Designing a minibinder against a Sphingobacterium DUF2383 protein

The binder covered a largely helical surface of a DUF2383 domain-containing protein from Sphingobacterium, where a strip of aliphatic and aromatic side chains was bordered by charged and polar ones. The binder had 92 residues and met this surface with its first and third helices. All structures and binding effects described here were computed estimates, which only experiments could confirm.

Target sequence: MENVDKKIDIVNQAVEINNDRIKGYEKAVEIAGESNLRELQALFRQYIDQSRQFIIELSPYLEQFGEEPTEETKFSGKIFRIWMDIKSAMSPSINQAILECCEKGEDEFKETYKKLLSECLDDYQDLIDLLQNQLAIAMEAHQHIKELRDL

Starting binder sequence: SSEDALLEELSDLMDQLLDAIRRSRDSDDEDAEENAEALKRLAKRVLKMIDRYLDSSDGGDMSDEDVHDERRLMREMRPFLREMQERLDEHQ

Folding the sequences together gives this model.
């Protein structure tokens, strides 16, 4: 029973950071649209779809216990999204401001997934494999964001 | 909790700061001085809230300051807000 509660808690935290990633990129799409940065919008929508797919993959770990994926986000995620708006409004290079914030968001996603993996018990191997695969995909997105920021 | 109340107040102040930034960018010359003063006040209040939050830990770190998402974000925000205040002061 305690083991099951821990697994559910890990999965809910993974869903929560994906909700934050989705809302973060939705904010980035909004700001990029105001500046007619269509190629960035398309990339950000691709990453939104990544996190939506991650949540779909996580959902079976909750559904077997009659639970639904949380729609909640971290409170730090709310402050982060307001900060992205502020930074973009102050910046002469809006695309640079957006990409800097997205890089920080992807770093936070990476650190959260590493933390969750460190909390997994040995008998969580299927969940460990899933989280490792999702992390690997997100790290590719993180690297791409860094490359765009550094141009 | 008192931390949640602080973070909610910070969120509200940051929304107000964003609105003030947008008004300043959209304003004509007649409103420029008033908008600049509003920006200075709000940026100072946000910085003060950030400093309160960061100082609220009693110097005995809970584990590692890098594991607290809110603290990392606030340390990132602080230098940008200070830079904004410096730019606003250049016109005085």
């Amino acid at each position: 029973m305690e083991n099951v509660d821990k697994k559910i808690d890990i999965v809910n935290q993974a869903v929560e950071i994906n909700n934050d990633r989705i809302k973060g990129y939705e904010k980035a799409v909004e700001i990029a649209g105001e500046s007619n940065l269509r190629e960035l919008q398309a990339l950000f929508r691709q990453y939104i779809d990544q996190s939506r797919q991650f949540i779909i993959e996580l959902s079976p770990y909750l559904e077997q216990f009659g639970e639904e994926p949380t729609e909640e986000t971290k409170f730090s995620g709310k402050i982060f999204r307001i900060w992205m708006d502020i930074k973009s409004a102050m910046s002469p290079s809006i695309n640079q401001a957006i990409l800097e914030c997205c890089e920080k968001g992807e770093d936070e996603f990476k650190e959260t997934y590493k933390k969750l993996l460190s909390e997994c018990l040995d008998d969580y191997q299927d969940l460990i494999d899933l989280l490792q695969n999702q992390l690997a995909i997100a790290m590719e997105a993180h690297q791409h964001i860094k490359e765009l920021r550094d141009l | 909790s008192s931390e949640d109340a602080l973070l909610e107040e910070l969120s509200d102040l940051m929304d107000q700061l964003l609105d003030a930034i947008r008004r300043s960018r959209d304003s004509d010359d007649e409103d420029a001085e008033e908008n600049a003063e509003a920006l200075k006040r709000l940026a100072k209040r946000v910085l003060k809230m950030i400093d309160r939050y960061l100082d609220s830990s009693d110097g005995g770190d809970m584990s590692d300051e890098d594991v607290h998402d809110e603290r990392r974000l606030m340390r990132e925000m602080r230098p940008f807000l200070r830079e904004m205040q410096e730019r606003l002061d250049e016109h005085q």

Each trial made one or more substitutions in the binder and was compared with the parent sequence, meaning the best design up to that point.

Trial 1 combined Arg25Lys in helix 1 with Glu70Lys in helix 3, and predicted affinity rose. Binder Lys25 kept the hydrogen bond to the backbone of target Ala89 but lost arginine's packing there, while position 70 still rested against target Ser76. Binder Asp66 gained hydrogen bonds to Ser76 and contact with target Lys74, and binder Arg72 lost its salt bridge to target Asp107. The new bonds may explain the gain, though neither substitution could be credited alone. Both entered the parent sequence.

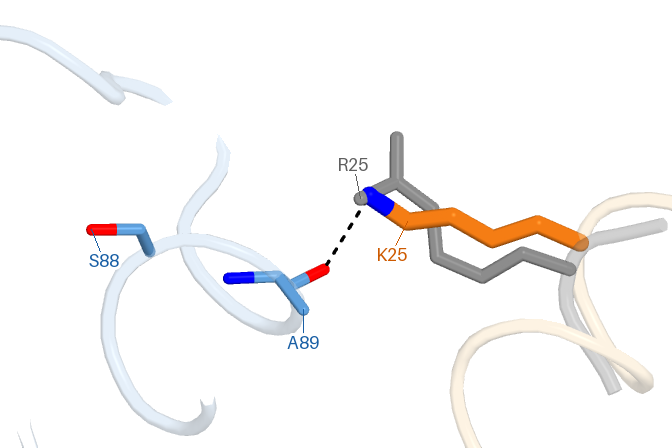
Arg25Lys beside target Ser88 and Ala89, with the old side chain gray, the new one orange and target residues blue. These views use one predicted model apiece and draw its polar contacts as dashes; the text follows the consensus of the predictions, so the two can differ.

In trial 2, Lys25Glu was predicted to destabilize the complex. The bond to target Ala89 disappeared and the binder adopted a different pose, with Glu25 against target Lys74, Phe75 and Ser76. Unlike lysine or arginine, glutamate cannot donate a hydrogen bond to a backbone carbonyl, which may have cost the original pose an anchor. The parent sequence stayed.

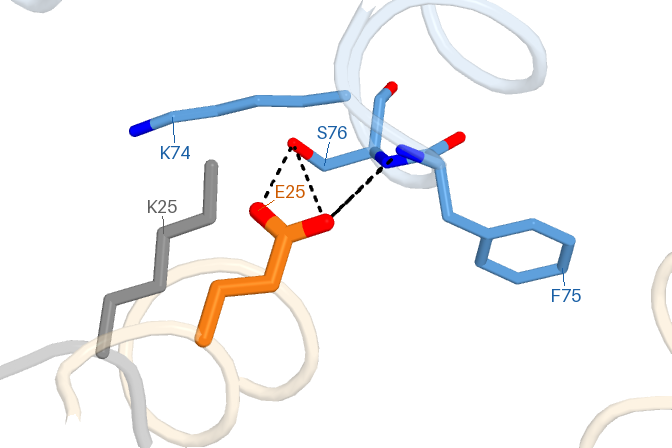
Lys25Glu with target Lys74, Phe75 and Ser76, the old binder laid onto the new pose.

Trial 3 introduced Met14Ser, Arg22Tyr and Leu73Val, which the calculation strongly disfavored. No reliable binding arrangement emerged, and the variant was dropped. Binder Met14 had lain among target Ile79, Ile82, Trp83 and Ile86, Leu73 had touched target Ile79 and Phe80, and Arg22 had paired with target Asp85. Shrinking two hydrophobic side chains while removing a salt bridge probably stripped away too much support.

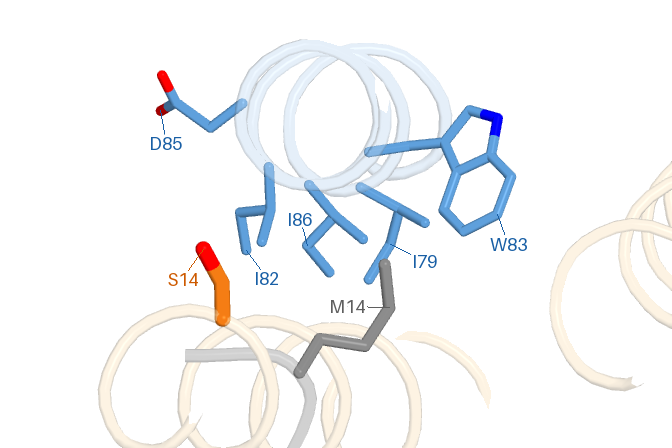
Met14Ser on the earlier pose, with target Ile79, Ile82, Trp83, Asp85 and Ile86.

With Arg22Lys and Met77Glu in trial 4, predicted affinity fell sharply. The binder could not be placed with confidence, and both were discarded. Lysine retained the charge needed to pair with target Asp85, whereas glutamate put a carboxylate where methionine had met target Ile79 and Trp83. Burying that charge seemed the likelier cause, although it was not tested alone.

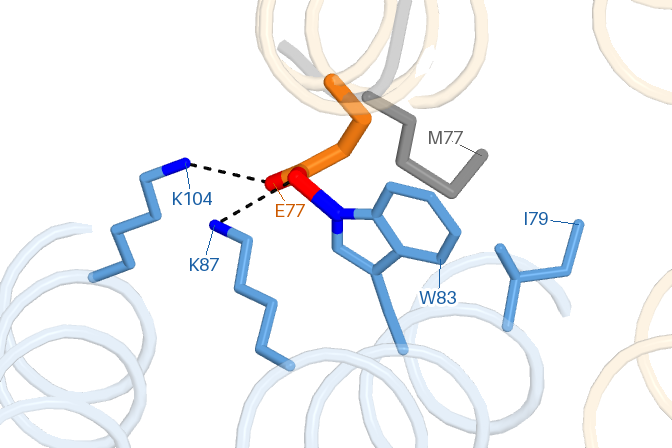
Met77Glu with target Ile79, Trp83, Lys87 and Lys104.

Trial 5 paired Asp15Phe with Lys70Glu and left predicted binding about level. In helix 1, Phe15 settled against target Ile82, which aspartate had only grazed. With glutamate back at position 70, binder Asp66 lost its contacts with target Lys74 and Ser76, and the bridge from binder Arg72 to target Asp107 returned. Gains and losses may have cancelled, and neither substitution was kept.

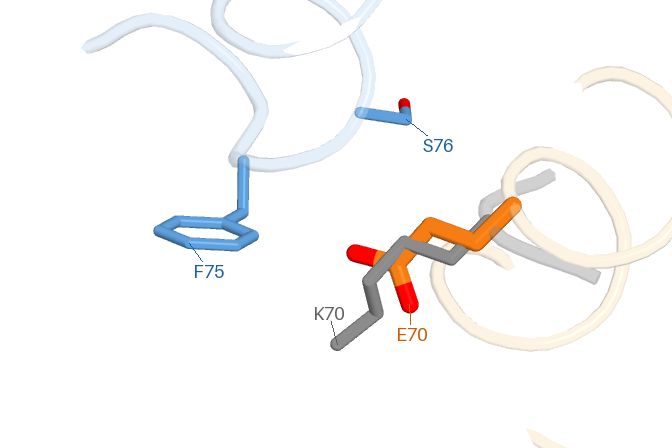
Lys70Glu beside target Phe75 and Ser76.

The variant in trial 6, carrying Leu7Tyr, Glu8Ser and Glu65Arg, was predicted to bind worse. Binder Tyr7 extended its reach from target Phe75 to Ser76 and Ile79, while position 8 remained marginal. Binder Arg65 hydrogen-bonded to target Thr112 but brought positive charge close to target Lys74 and Lys115, and binder Arg72 switched from target Glu108 to Asp107. Repulsion may have outweighed the extra packing. The parent sequence was retained.

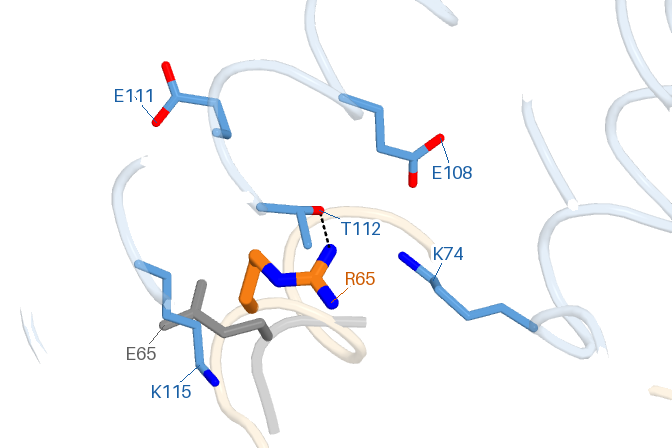
Glu65Arg with target Lys74, Glu108, Glu111, Thr112 and Lys115, the old binder laid onto the new pose.

Trial 7 made Leu18Ile, Glu76Asp and Phe80Tyr, with no clear effect on predicted affinity. Binder Ile18 met target Asp85 and Ile86 as leucine had, and the shorter Asp76 kept the salt bridge to target Lys104. Binder Tyr80 stayed on target Trp83, adding a hydrogen bond to Lys87 but losing Met90. These conservative substitutions preserved most of the chemistry and were not adopted.

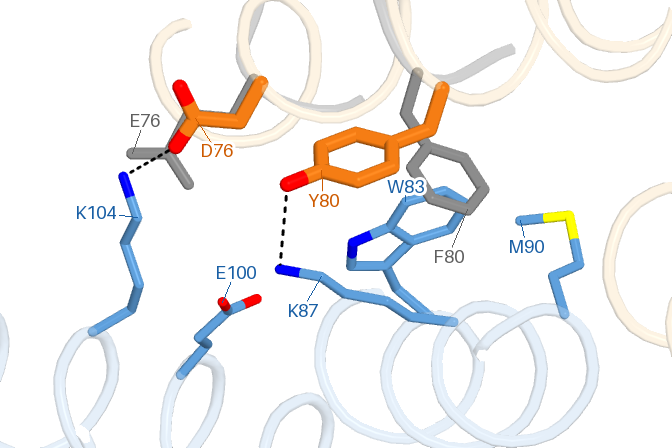
Phe80Tyr and Glu76Asp with target Trp83, Lys87, Met90, Glu100 and Lys104.

In trial 8, Asp69Phe was neither favored nor disfavored by the calculation. This helix 3 aspartate had bridged to target Lys74 while sitting near the like charge of target Glu108. Phenylalanine gave up both for contact with target Ser76, Ile79 and Phe80, and binder Asp66 lost part of its hold on Lys74 and Ser76. The exchange of polar for hydrophobic contacts apparently broke even, so the parent sequence stood.

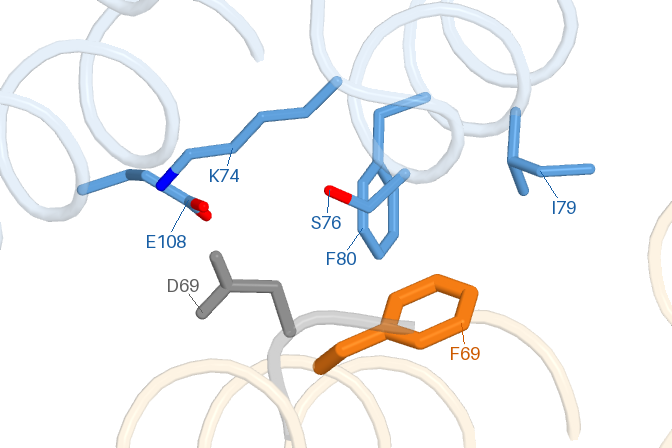
Asp69Phe with target Lys74, Ser76, Ile79, Phe80 and Glu108.

Ile21Asp and Arg22Glu followed in trial 9, and the modelled interface deteriorated severely. No dependable pose remained, and the pair was rejected. Binder Ile21 had covered target Ala89 and Met90, a poor setting for a carboxylate, and reversing the charge at position 22 would turn attraction to target Asp85 into repulsion. Either could have been responsible.

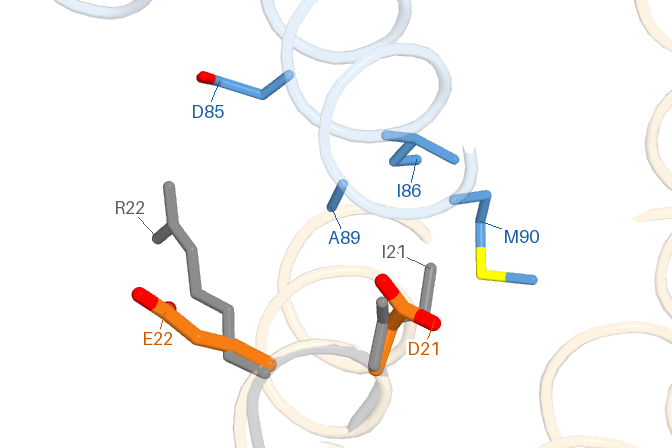
Ile21Asp and Arg22Glu on the earlier pose, with target Asp85, Ile86, Ala89 and Met90.

Trial 10 tested Asp15Leu alone, which was predicted to stabilize the complex. Leucine lay against target Ile82 where aspartate had scarcely reached it, probably extending the hydrophobic interface. Phenylalanine had made the same contact in trial 5 without a net gain, but it had a different shape and came with Lys70Glu. Leu15 joined the parent sequence.

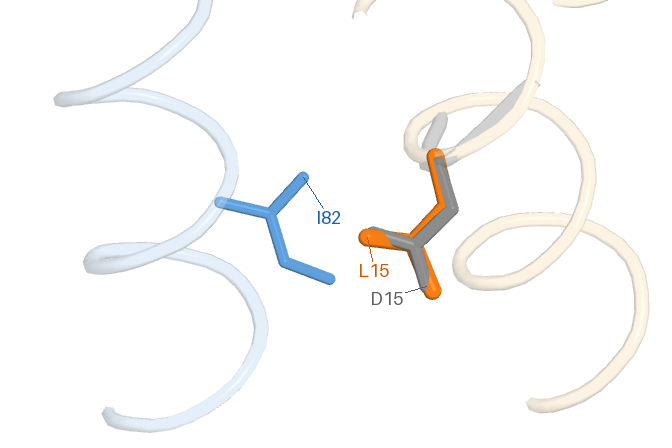
Asp15Leu beside target Ile82.

In trial 11, Asp69Ser, Glu76Asp and Phe80Val together improved the modelled interface. Binder Ser69 gave up the salt bridge to target Lys74 but replaced the like-charge approach to target Glu108 with a hydrogen bond. Binder Asp76 still paired with target Lys104, and Val80 touched target Trp83 without reaching Lys87 or Met90. Turning repulsion into a bond was a plausible benefit, although the individual contributions were unresolved. All three were carried forward.

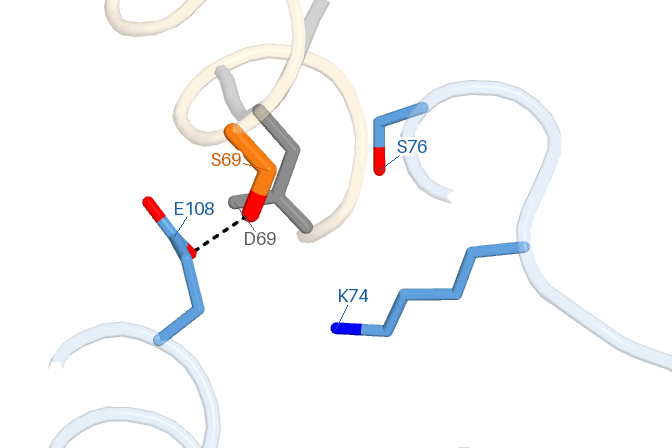
Asp69Ser with target Lys74, Ser76 and Glu108.

Trial 12 introduced Asp66Tyr, and predicted affinity fell. Tyrosine still touched target Lys74 but lost the hydrogen bonds to the backbone and side chain of target Ser76. A new contact between binder Leu7 and target Ile79 did not compensate, suggesting that the compact carboxylate served as a polar anchor. Asp66 was kept.

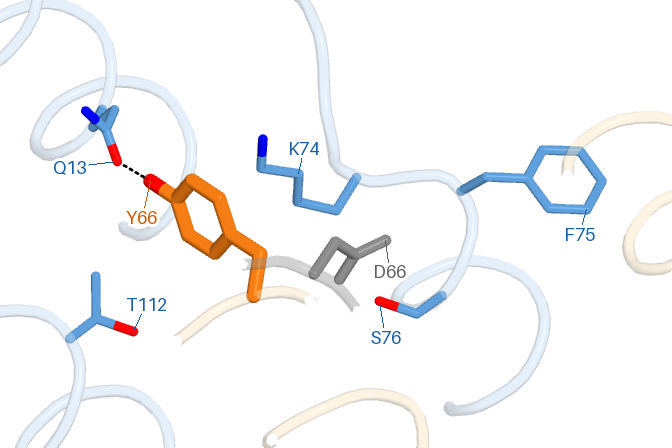
Asp66Tyr with target Gln13, Lys74, Phe75, Ser76 and Thr112.

Glu34Ala and Glu65Leu, in trial 13, left the predicted stability of the complex much the same. Position 34 in helix 2 had no lasting target contact with either residue. Binder Leu65 kept the contact with target Lys115 and added Thr112, suggesting that this edge did not require an acid. Neither was adopted.

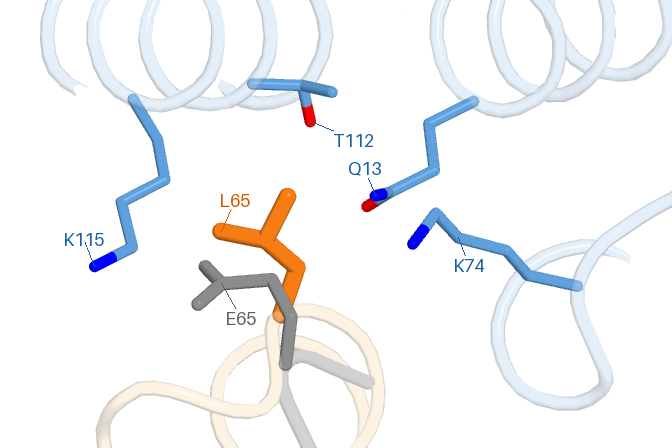
Glu65Leu with target Gln13, Lys74, Thr112 and Lys115.

In trial 14, Leu39His was predicted to bind about as well as the parent sequence. Neither side chain at this helix 2 position engaged the target consistently. Elsewhere, binder Glu65 formed a salt bridge to target Lys115 but also approached the like charge of target Glu119. The substitution was set aside.

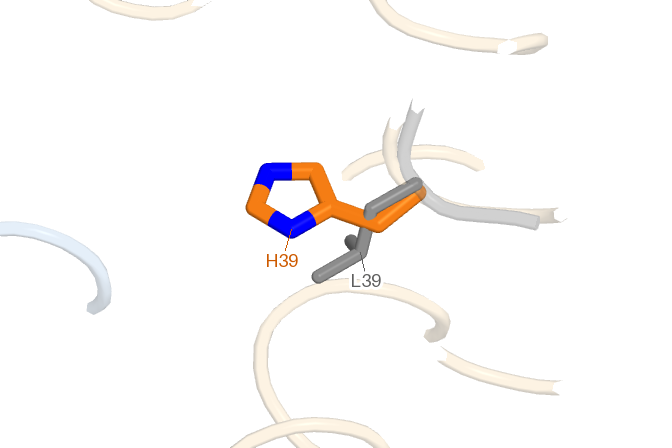
Leu39His, with no target residue close enough to be drawn.

Trial 15 combined Leu18Val with Leu81Asp and was predicted to destabilize the complex greatly. The modelling found no convincing pose, and the variant was abandoned. Binder Leu18 had rested on target Asp85 and Ile86, and Leu81 on target Trp83. Valine may have been too short where isoleucine had sufficed, and aspartate would put charge against an aromatic ring, but the two effects could not be separated.

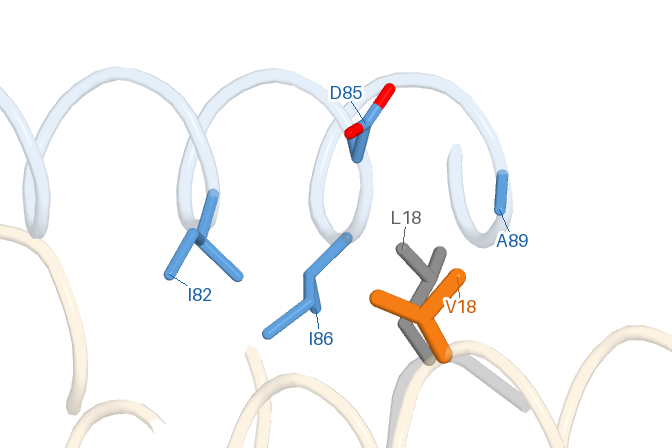
Leu18Val with target Ile82, Asp85, Ile86 and Ala89.

With Gln16Asp in trial 16, the modelled interface neither improved nor deteriorated appreciably. This helix 1 position made no persistent target contact before or after, and binder Glu65 shifted as it had in trial 14. The added charge apparently mattered little here, and the parent sequence was unchanged.

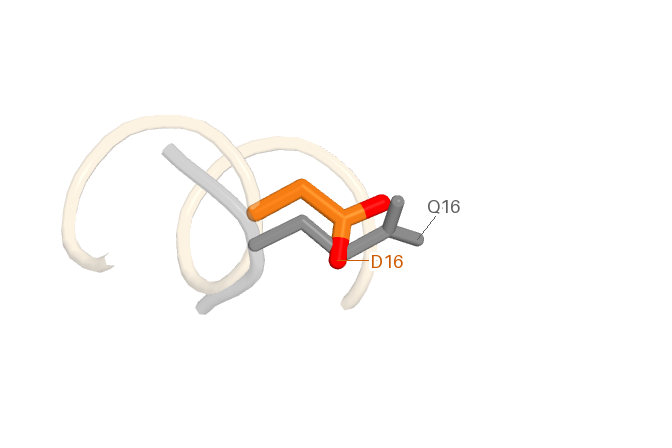
Gln16Asp, with no target residue close enough to be drawn.

Trial 17 brought together Leu17Asn, Asp51Asn and Asp66Ser, and the variant was predicted to bind far worse. Its position on the target became uncertain, and it was dropped. Binder Asp66 had bonded to target Ser76, whereas Leu17 had only brushed target Ile86 and Asp51 had no regular contact. Losing the anchor may have contributed, as might a polar residue at position 17 unsettling the binder's own fold.

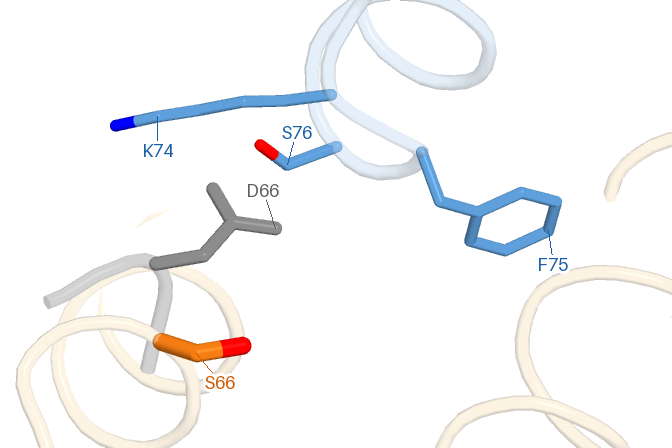
Asp66Ser with target Lys74, Phe75 and Ser76.

In trial 18, Leu7Ala, Leu39His and Ser69Phe were disfavored by the calculation. Binder Ala7 still touched target Phe75, and His39, neutral on its own earlier, remained off the interface. Binder Phe69 lay against target Ser76, Phe80 and Glu108 but lost serine's hydrogen bond to Glu108. That loss or the smaller side chain at position 7 may have outweighed new contacts elsewhere. None was kept.

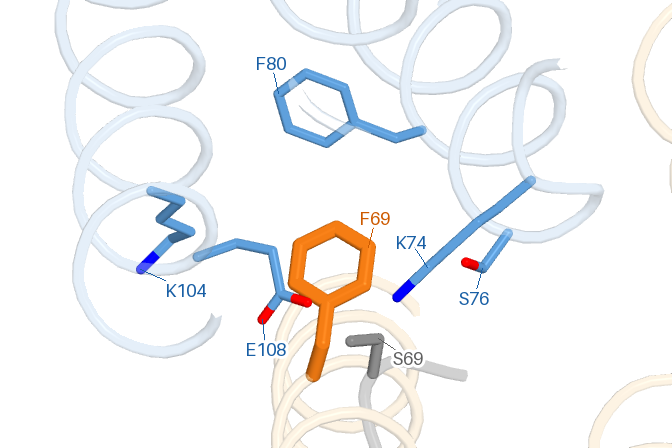
Ser69Phe with target Lys74, Ser76, Phe80, Lys104 and Glu108.

The best design overall came from trial 11 and carried Asp15Leu, Arg25Lys, Asp69Ser, Glu70Lys, Glu76Asp and Phe80Val. It was predicted to bind far better than the starting design, with a confidently modelled interface.

Final binder sequence: SSEDALLEELSDLMLQLLDAIRRSKDSDDEDAEENAEALKRLAKRVLKMIDRYLDSSDGGDMSDEDVHSKRRLMRDMRPVLREMQERLDEHQ

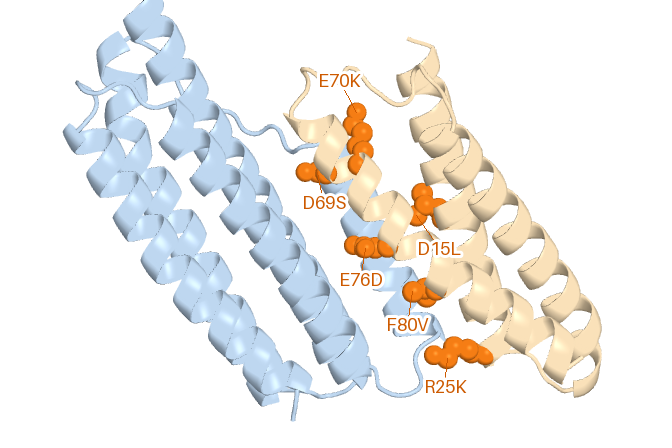
The final complex, with the target pale blue, the binder pale orange and side chains that differ from the start as orange spheres.

The predictions favored hydrophobic cover over the target strip from Phe75 to Met90. Binder Leu7, Met14, Leu15, Leu18 and Ile21 supplied it from helix 1, and Leu73, Met77, Val80, Leu81 and Met84 from helix 3, with Met14, Met77, Val80 and Leu81 sharing target Trp83. Around the rim, the favored design placed binder Arg22 at target Asp85, a hydrogen-bond donor at position 25 by target Ala89, and an acid at position 76 facing target Lys104. Binder Asp66 bonded to target Ser76, with Lys70 alongside, while binder Ser69 and Arg72 engaged target Glu108.

The calculations argued against an acid at binder position 25 and against replacing Asp66. They also disfavored combinations that put acids at positions 21, 22, 77 or 81, shrank Met14 and Leu73, or placed arginine at position 65 among the target's lysines. Added aromatic bulk brought no clear predicted gain, and the favored pattern was aliphatic packing over the hydrophobic strip with matched polar partners at its edges.